# Shaping a nanobody against a phage SprT-like protein

How does a binder grip a surface where oily and polar side chains lie side by side? Covering the oily ones is favorable, but any polar group buried along with them needs a partner to replace the water it loses. Our site, on an SprT-like protein from an uncultured Caudovirales phage, poses this problem. Every structure and outcome below is computed rather than measured.

Target sequence: MEVPTQASPPRDRQRQSSPFMKIPTQFQLAGSTWTVTQIQDYNLLGSCNRDTRQILLKKNVMQEVKEQTFYHELVHAIYYMLGRDEHDEKEVDVIATFLHHFLQTAKY

Starting nanobody (VHH): QVQLVESGGGLVQVGGSLRLSCVVSGSDFSGYLIGWYRQAPGKRREMVADIISEDHINYAGSVKGRFTISRDNAKKTSYLQMNNVKPEDTGVYYCRLGRDRDYWGQGTQVTVSS

Structure prediction before any mutation:
Amino acid sequence: MEVPTQASPPRDRQRQSSPFMKIPTQFQLAGSTWTVTQIQDYNLLGSCNRDTRQILLKKNVMQEVKEQTFYHELVHAIYYMLGRDEHDEKEVDVIATFLHHFLQTAKY
Amino acid sequence: QVQLVESGGGLVQVGGSLRLSCVVSGSDFSGYLIGWYRQAPGKRREMVADIISEDHINYAGSVKGRFTISRDNAKKTSYLQMNNVKPEDTGVYYCRLGRDRDYWGQGTQVTVSS
């Protein structure tokens, strides 16, 4: 008879501040595919590359910073898809902050 | 002040090779995206290749397998090796440094003769 496997320790309860940030690896805007790449040795928090349709994020930062940066770059991507090549960084940051807060607090 | 200076352009025969260089001064270089773009007369400027590190390199489909981008961080220089060039490779080639904003060079002309 095989000896039963020892019981595993209790799993930690998932806390309300899950580290699962909902940063996609790709998404669509108006039928165009965008990718999100997290980069190990990147000296910016993020960037939005219009020509490759890539959002680049610094990999090793706090999750909250990474999430805020993602929405900042997403707003840039949206403006590019609207045909706008010049973006006001303050406006982008405000829109991204409101979008992020909406998504964090919306009830379904 | 941040300056990017391209060099190495010129006339090259179809099927030939050419190496472009972009020297960056007035800025940190390592850990930032450096890219090569080109613009033919009457066309939009298009991405050719970009690089952050050996693990993050992109190529336009039209140049994959023919062009190689590289960088030398000690010299603050990026290279674009252009092999097996085609007439559609003709244009002004610009380098781009992606930091707090984009910095561009003034460009170097590449002309592919048939």

Numbering runs sequentially along each chain, not by an antibody scheme. In the starting model, the binder's CDR1 loop meets target N43 and L44, while CDR2 meets target T37, I39, Y42 and Q54. Binder framework residues Y37 and M47 rest on target D51 and T52. Each trial alters the working design, meaning the best so far.

## 1. G31R

Binding with G31R is predicted to worsen. Binder G31, in CDR1, makes a backbone-to-backbone hydrogen bond with target N43, whereas the arginine variant has no reliable placement. Glycine may allow a close approach or backbone shape that arginine cannot. G31 stays.

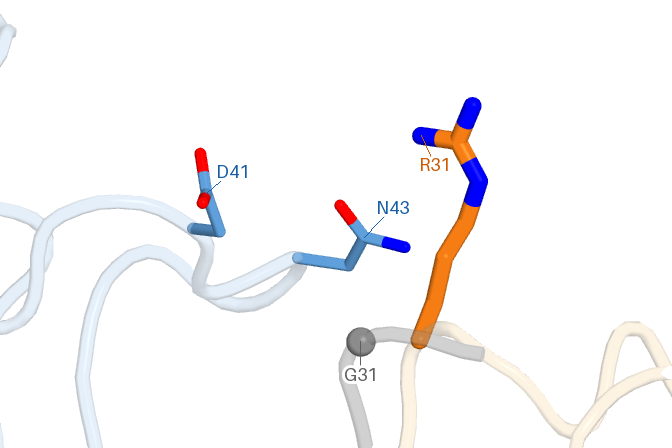
G31R overlaid on the earlier pose near target D41 and N43, with the old side chain gray, the new one orange and target residues blue. These views use one predicted model apiece and draw its polar contacts as dashes; the text goes by what most predictions agree on, which may be fewer bonds.

## 2. G98D and R99S

Think of G98D and R99S together as a predicted upgrade to binding. Both CDR3 positions originally graze target L44. Afterward, binder D98 brushes target Y42, L44 and S47, and S99 still grazes L44. Such faint contacts do not explain the gain, and neither substitution can be credited alone. Both enter the working design.

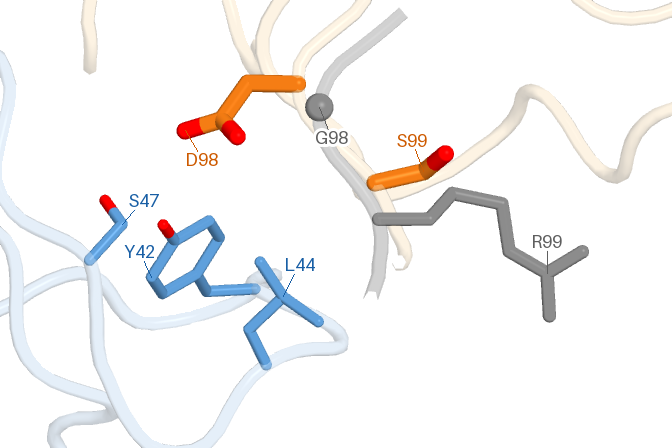
G98D and R99S with target Y42, L44 and S47.

## 3. I52T

For the I52T variant, predicted affinity declines sharply. Binder I52, in CDR2, packs against target I39 and Y42; with threonine, no dependable complex emerges. Threonine is also branched, but it probably pays for bringing a hydroxyl into a hydrophobic patch. I52 is kept.

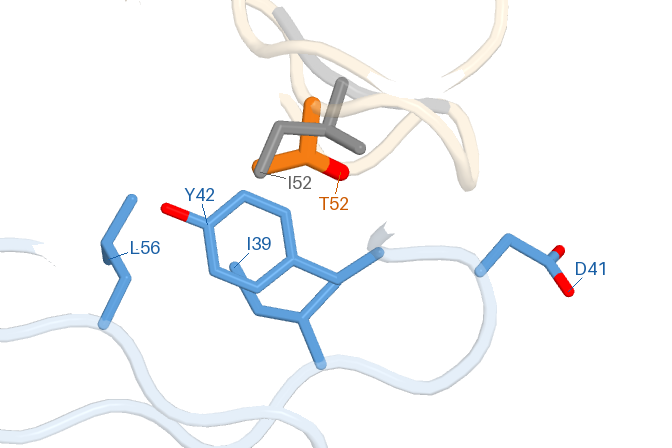
I52T overlaid on the earlier pose near target I39, D41, Y42 and L56.

## 4. Y32S

Owing to Y32S, the modelled complex weakens. The ring of binder Y32, in CDR1, lies against target N43 and L44. Serine gives up that packing for a hydrogen bond to N43, apparently too little compensation. Tyrosine stays.

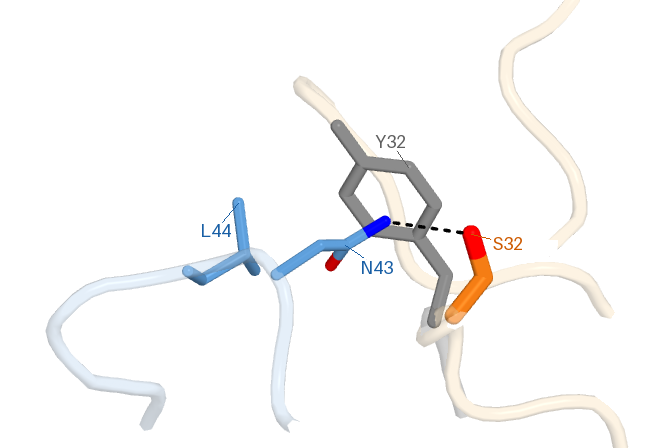
Y32S with target N43 and L44.

## 5. Y32A

Binding with Y32A is predicted to worsen greatly. The packing on target N43 and L44 gives way to an uncertain placement of the whole binder. Alanine offers neither tyrosine's surface nor serine's hydrogen bond, which may explain the steeper fall. It is discarded.

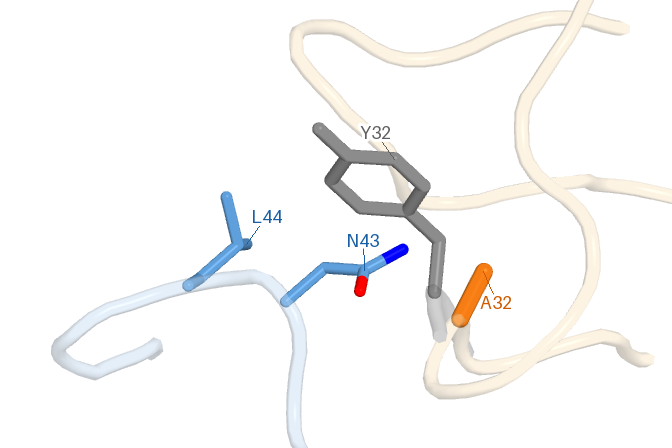
Y32A with target N43 and L44.

## 6. I52V

Think of I52V as an upgrade to predicted binding. Valine, one carbon shorter, still packs on target I39 and Y42. Hydrogen bonds appear nearby, from binder D50 and H56 to target Q54, and from binder D55 to the backbone of target Q40. The smaller side chain may let CDR2 settle closer. Valine is also nearly threonine's shape, which points to polarity as the trouble in trial 3. V52 is carried forward.

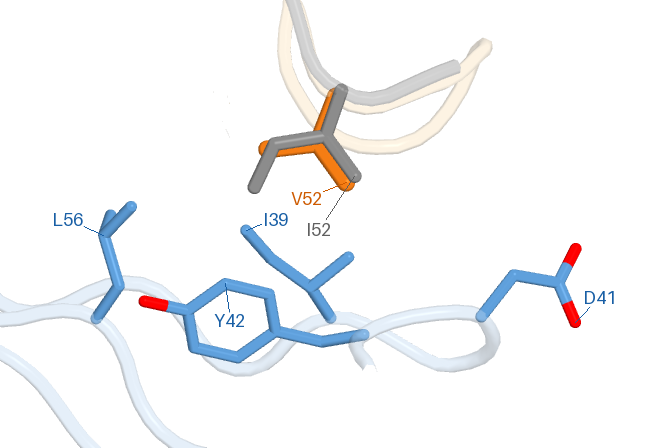
I52V with target I39, D41, Y42 and L56.

## 7. Y32H

For the Y32H variant, computed affinity declines. Histidine still lies against target N43 and L44, and binder D98 gains a hydrogen bond to target S47. However, binder D55 and H56 lose their bonds to target Q40 and Q54. The smaller ring may seat the binder differently, with consequences as far away as CDR2. Y32 remains.

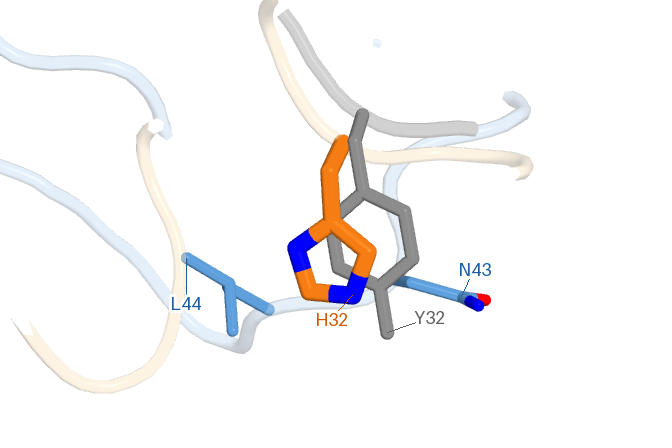
Y32H with target N43 and L44.

## 8. R96Y

Owing to R96Y, the predicted complex weakens severely. Binder R96, at the base of CDR3, only skims target N49, yet the tyrosine variant cannot be placed with confidence. That contact does not account for the loss; perhaps arginine supports the loop's shape. R96 is retained.

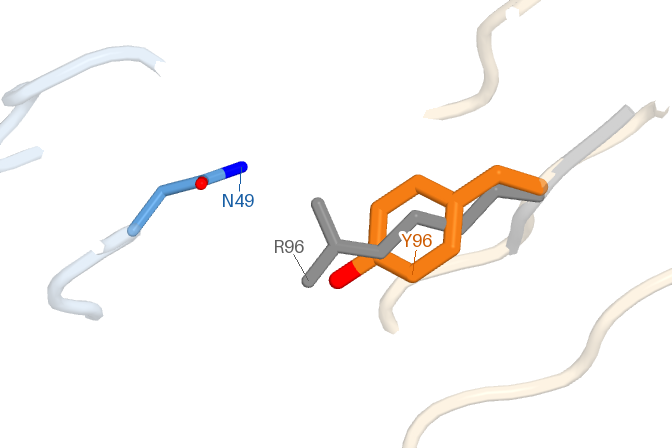
R96Y overlaid on the earlier pose near target N49.

## 9. H56Y

Binding with H56Y is predicted to improve. Binder H56, in CDR2, packs on target I39 and hydrogen-bonds to target Q54. Tyrosine spreads across target T37, I39, Q54 and L56. The histidine's bond to Q54 disappears, as do those from binder D50 and N58, so broad coverage of these strand residues seems to outweigh the polar links. Y56 joins the working design.

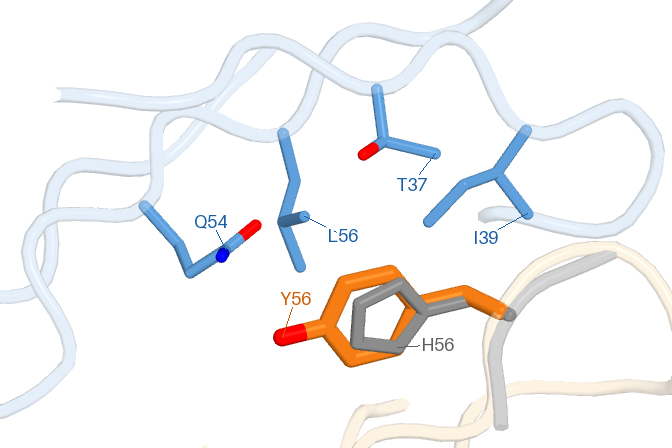
H56Y with target T37, I39, Q54 and L56.

## 10. S53G

Think of S53G as a predicted downgrade to binding. Binder S53, in CDR2, lightly touches target I39; glycine makes no consistent contact. Binder D55 gains a hydrogen bond to the backbone of target D41 but comes near that residue's negative charge. Binder Y56 bonds to target Q54, while binder L33 loses its packing on target L56. A looser loop and charge repulsion could both contribute. S53 stays.

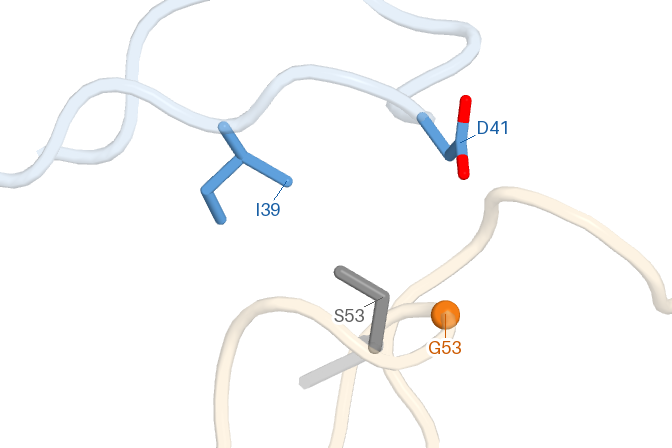
S53G with target I39 and D41.

## 11. V52I

For the V52I variant, predicted affinity declines. Restored isoleucine packs on target I39 and Y42, as valine does. Binder R45 gains a salt bridge to target D51, and binder Y56 a hydrogen bond to target Q54. But binder L33 leaves target L56, and binder D55 loses both target I39 and the Q40 backbone. The extra carbon seems to displace its neighbors, consistent with trial 6. Valine is kept.

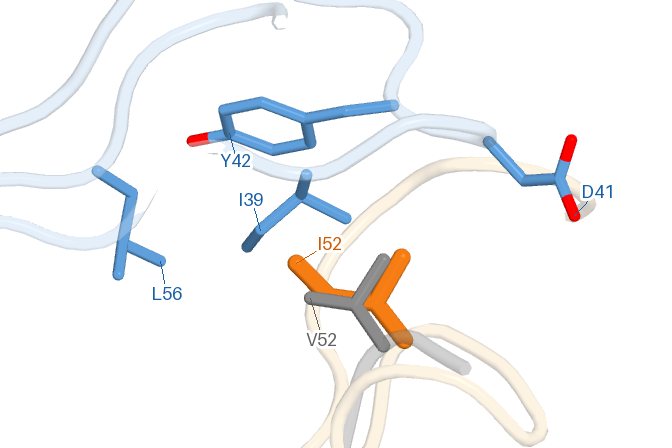
V52I with target I39, D41, Y42 and L56.

## 12. Y56N

Owing to Y56N, the modelled complex weakens. Asparagine retains target I39 and hydrogen-bonds to target Q54, but no longer covers target T37 or L56. Binder L33 and D55 also lose packing. Binder Y37 moves its hydrogen bond from target N49 to D51, and binder D50 picks up N49. Again, polar bonds appear a poor trade for coverage. Y56 remains.

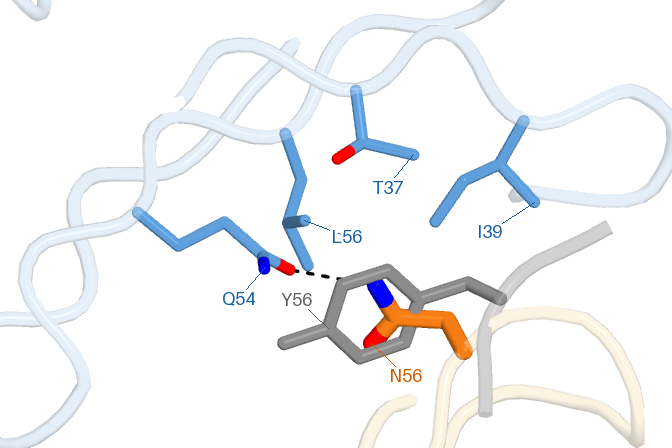
Y56N with target T37, I39, Q54 and L56.

## 13. D55E and Y56L

Binding with D55E and Y56L is predicted to hold about level. The longer binder E55 keeps aspartate's contacts with target I39 and the Q40 backbone, adding packing on Q40 and a bond to the D41 backbone. The new leucine covers target T37, I39 and L56, but not Q54. Elsewhere, framework contacts shift toward target D51, and binder L33 leaves target L56. Leucine may be an adequate replacement, or glutamate may offset its cost; the pair cannot tell us which. The working design is unchanged.

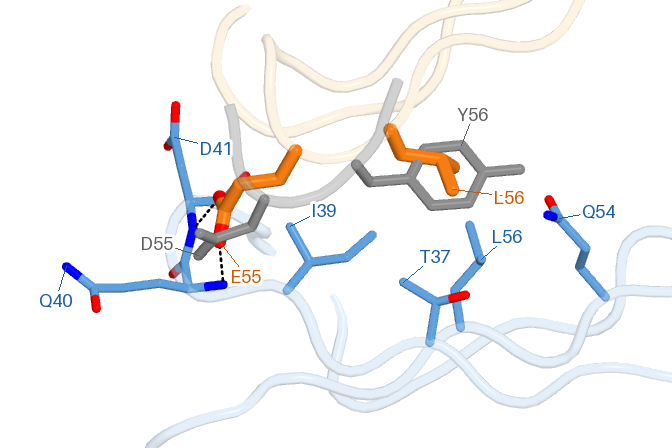
D55E and Y56L with target T37, I39, Q40, D41, Q54 and L56.

## 14. Y32H

Think of Y32H, now alongside binder Y56, as a downgrade to predicted binding. Histidine packs on target N43 but loses L44. Binder Y56 gains a hydrogen bond to target Q54, while binder Y37 loses packing on target D51 and binder D55 loses target I39 and Q40. In both backgrounds, the smaller ring seems to disturb distant contacts. Y32 stays.

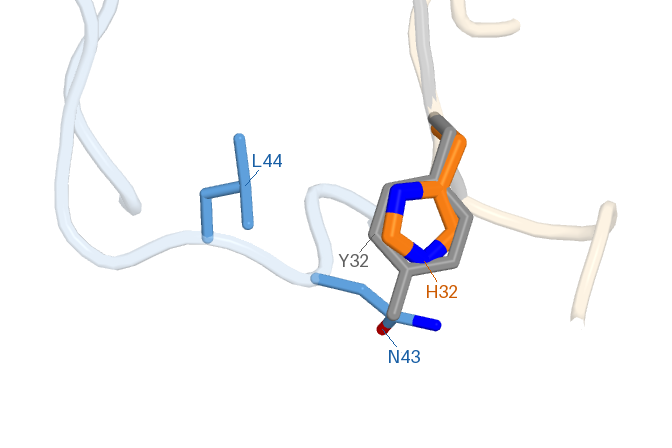
Y32H with target N43 and L44.

## 15. Y56E

For the Y56E variant, predicted affinity plunges. Where tyrosine covers target T37, I39, Q54 and L56, glutamate yields no trustworthy arrangement. A carboxylate is costly to strip of water, and this uncharged, partly oily patch probably offers little in return. The substitution is dropped.

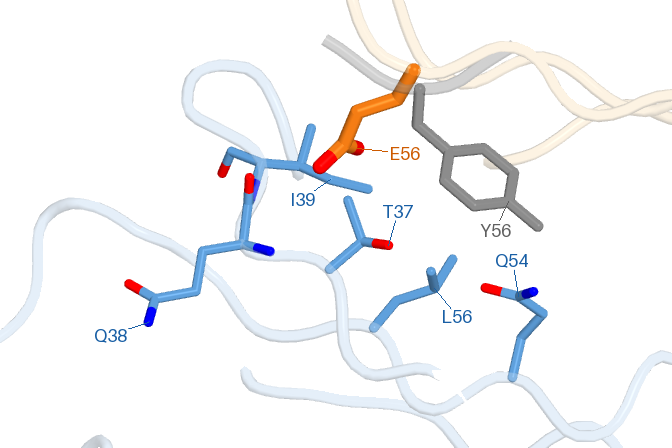
Y56E overlaid on the earlier pose near target T37, Q38, I39, Q54 and L56.

## 16. V52M

Owing to V52M, the computed complex weakens greatly. Methionine still packs on target I39 and Y42, and binder Y56 gains a hydrogen bond to target Q54. Yet binder S30 loses its backbone hydrogen bond to target N43, and binder L33 and D55 lose packing on target L56 and I39, respectively. Being hydrophobic is evidently not enough: the longer chain likely pushes both loops out of position. V52 remains.

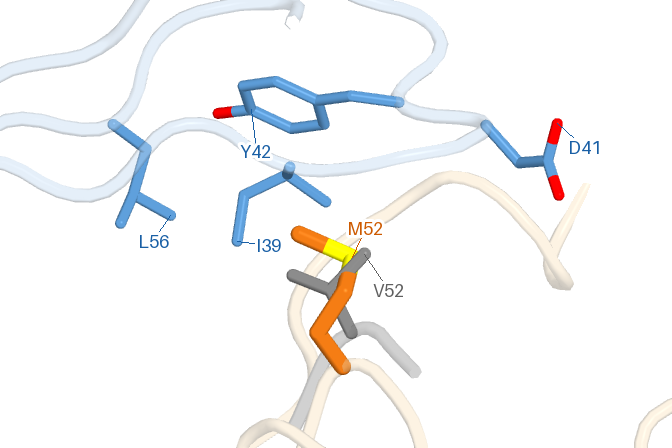
V52M with target I39, D41, Y42 and L56.

## 17. Y32K and N58P

Binding with Y32K and N58P is predicted to worsen drastically. Beforehand, binder Y32 packs on target N43 and L44, and binder N58, in CDR2, grazes target T52 and Q54. Afterward, no convincing complex forms. Lysine removes the ring and proline constrains the backbone, so either or both could be responsible. Neither is kept.

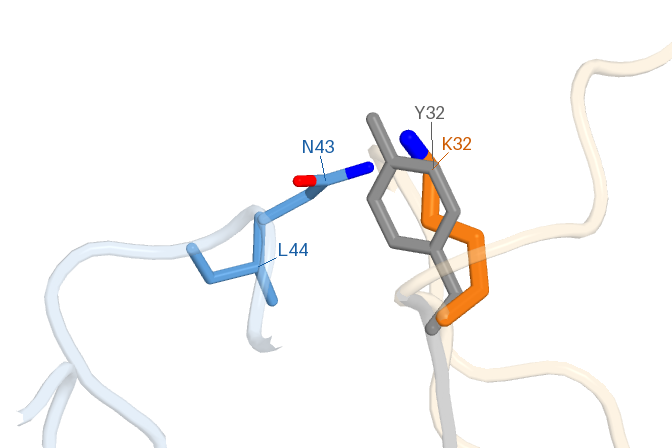
Y32K overlaid on the earlier pose near target N43 and L44.

## What this target wants

The best design comes from trial 9 and carries I52V, H56Y, G98D and R99S. Its predicted binding is far better than the starting nanobody's, though the modelled interface is only moderately confident.

Final sequence: QVQLVESGGGLVQVGGSLRLSCVVSGSDFSGYLIGWYRQAPGKRREMVADIVSEDYINYAGSVKGRFTISRDNAKKTSYLQMNNVKPEDTGVYYCRLDSDRDYWGQGTQVTVSS

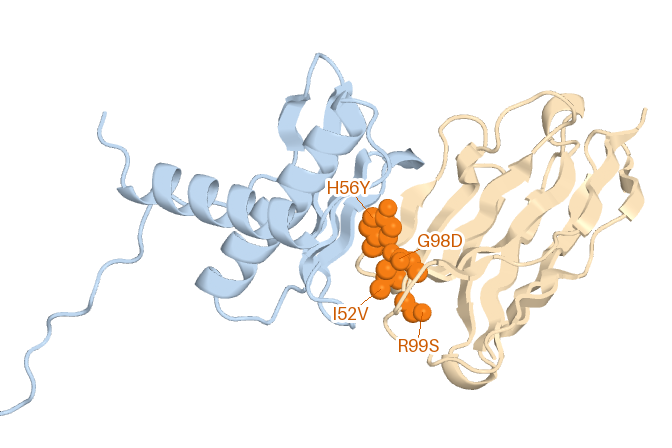
The whole final complex, with the target pale blue, the binder pale orange and side chains that differ from the start shown as orange spheres.

The predictions favor a close fit around target I39. Binder position 52 needs a compact, nonpolar side chain against target I39 and Y42, with valine the best tried. Position 56 needs a broad, uncharged one across target T37, I39, Q54 and L56; tyrosine serves, and leucine matches it when accompanied by E55. Binder L33 and D55 extend this contact to target L56 and the Q40 backbone.

At the target's N43 and L44 loop, the models favor binder Y32, supported by backbone hydrogen bonds from S30 and G31. Framework Y37 and M47 complete the interface at target N49, D51 and T52. Binder S53, R96 and the D98 and S99 pair are worth keeping despite their light contacts.

The predictions disfavor arginine at binder position 31, smaller side chains at 32, polarity or extra length at 52, and a small amide or negative charge at 56. Above all, they argue against giving up well-fitted packing merely to add a hydrogen bond.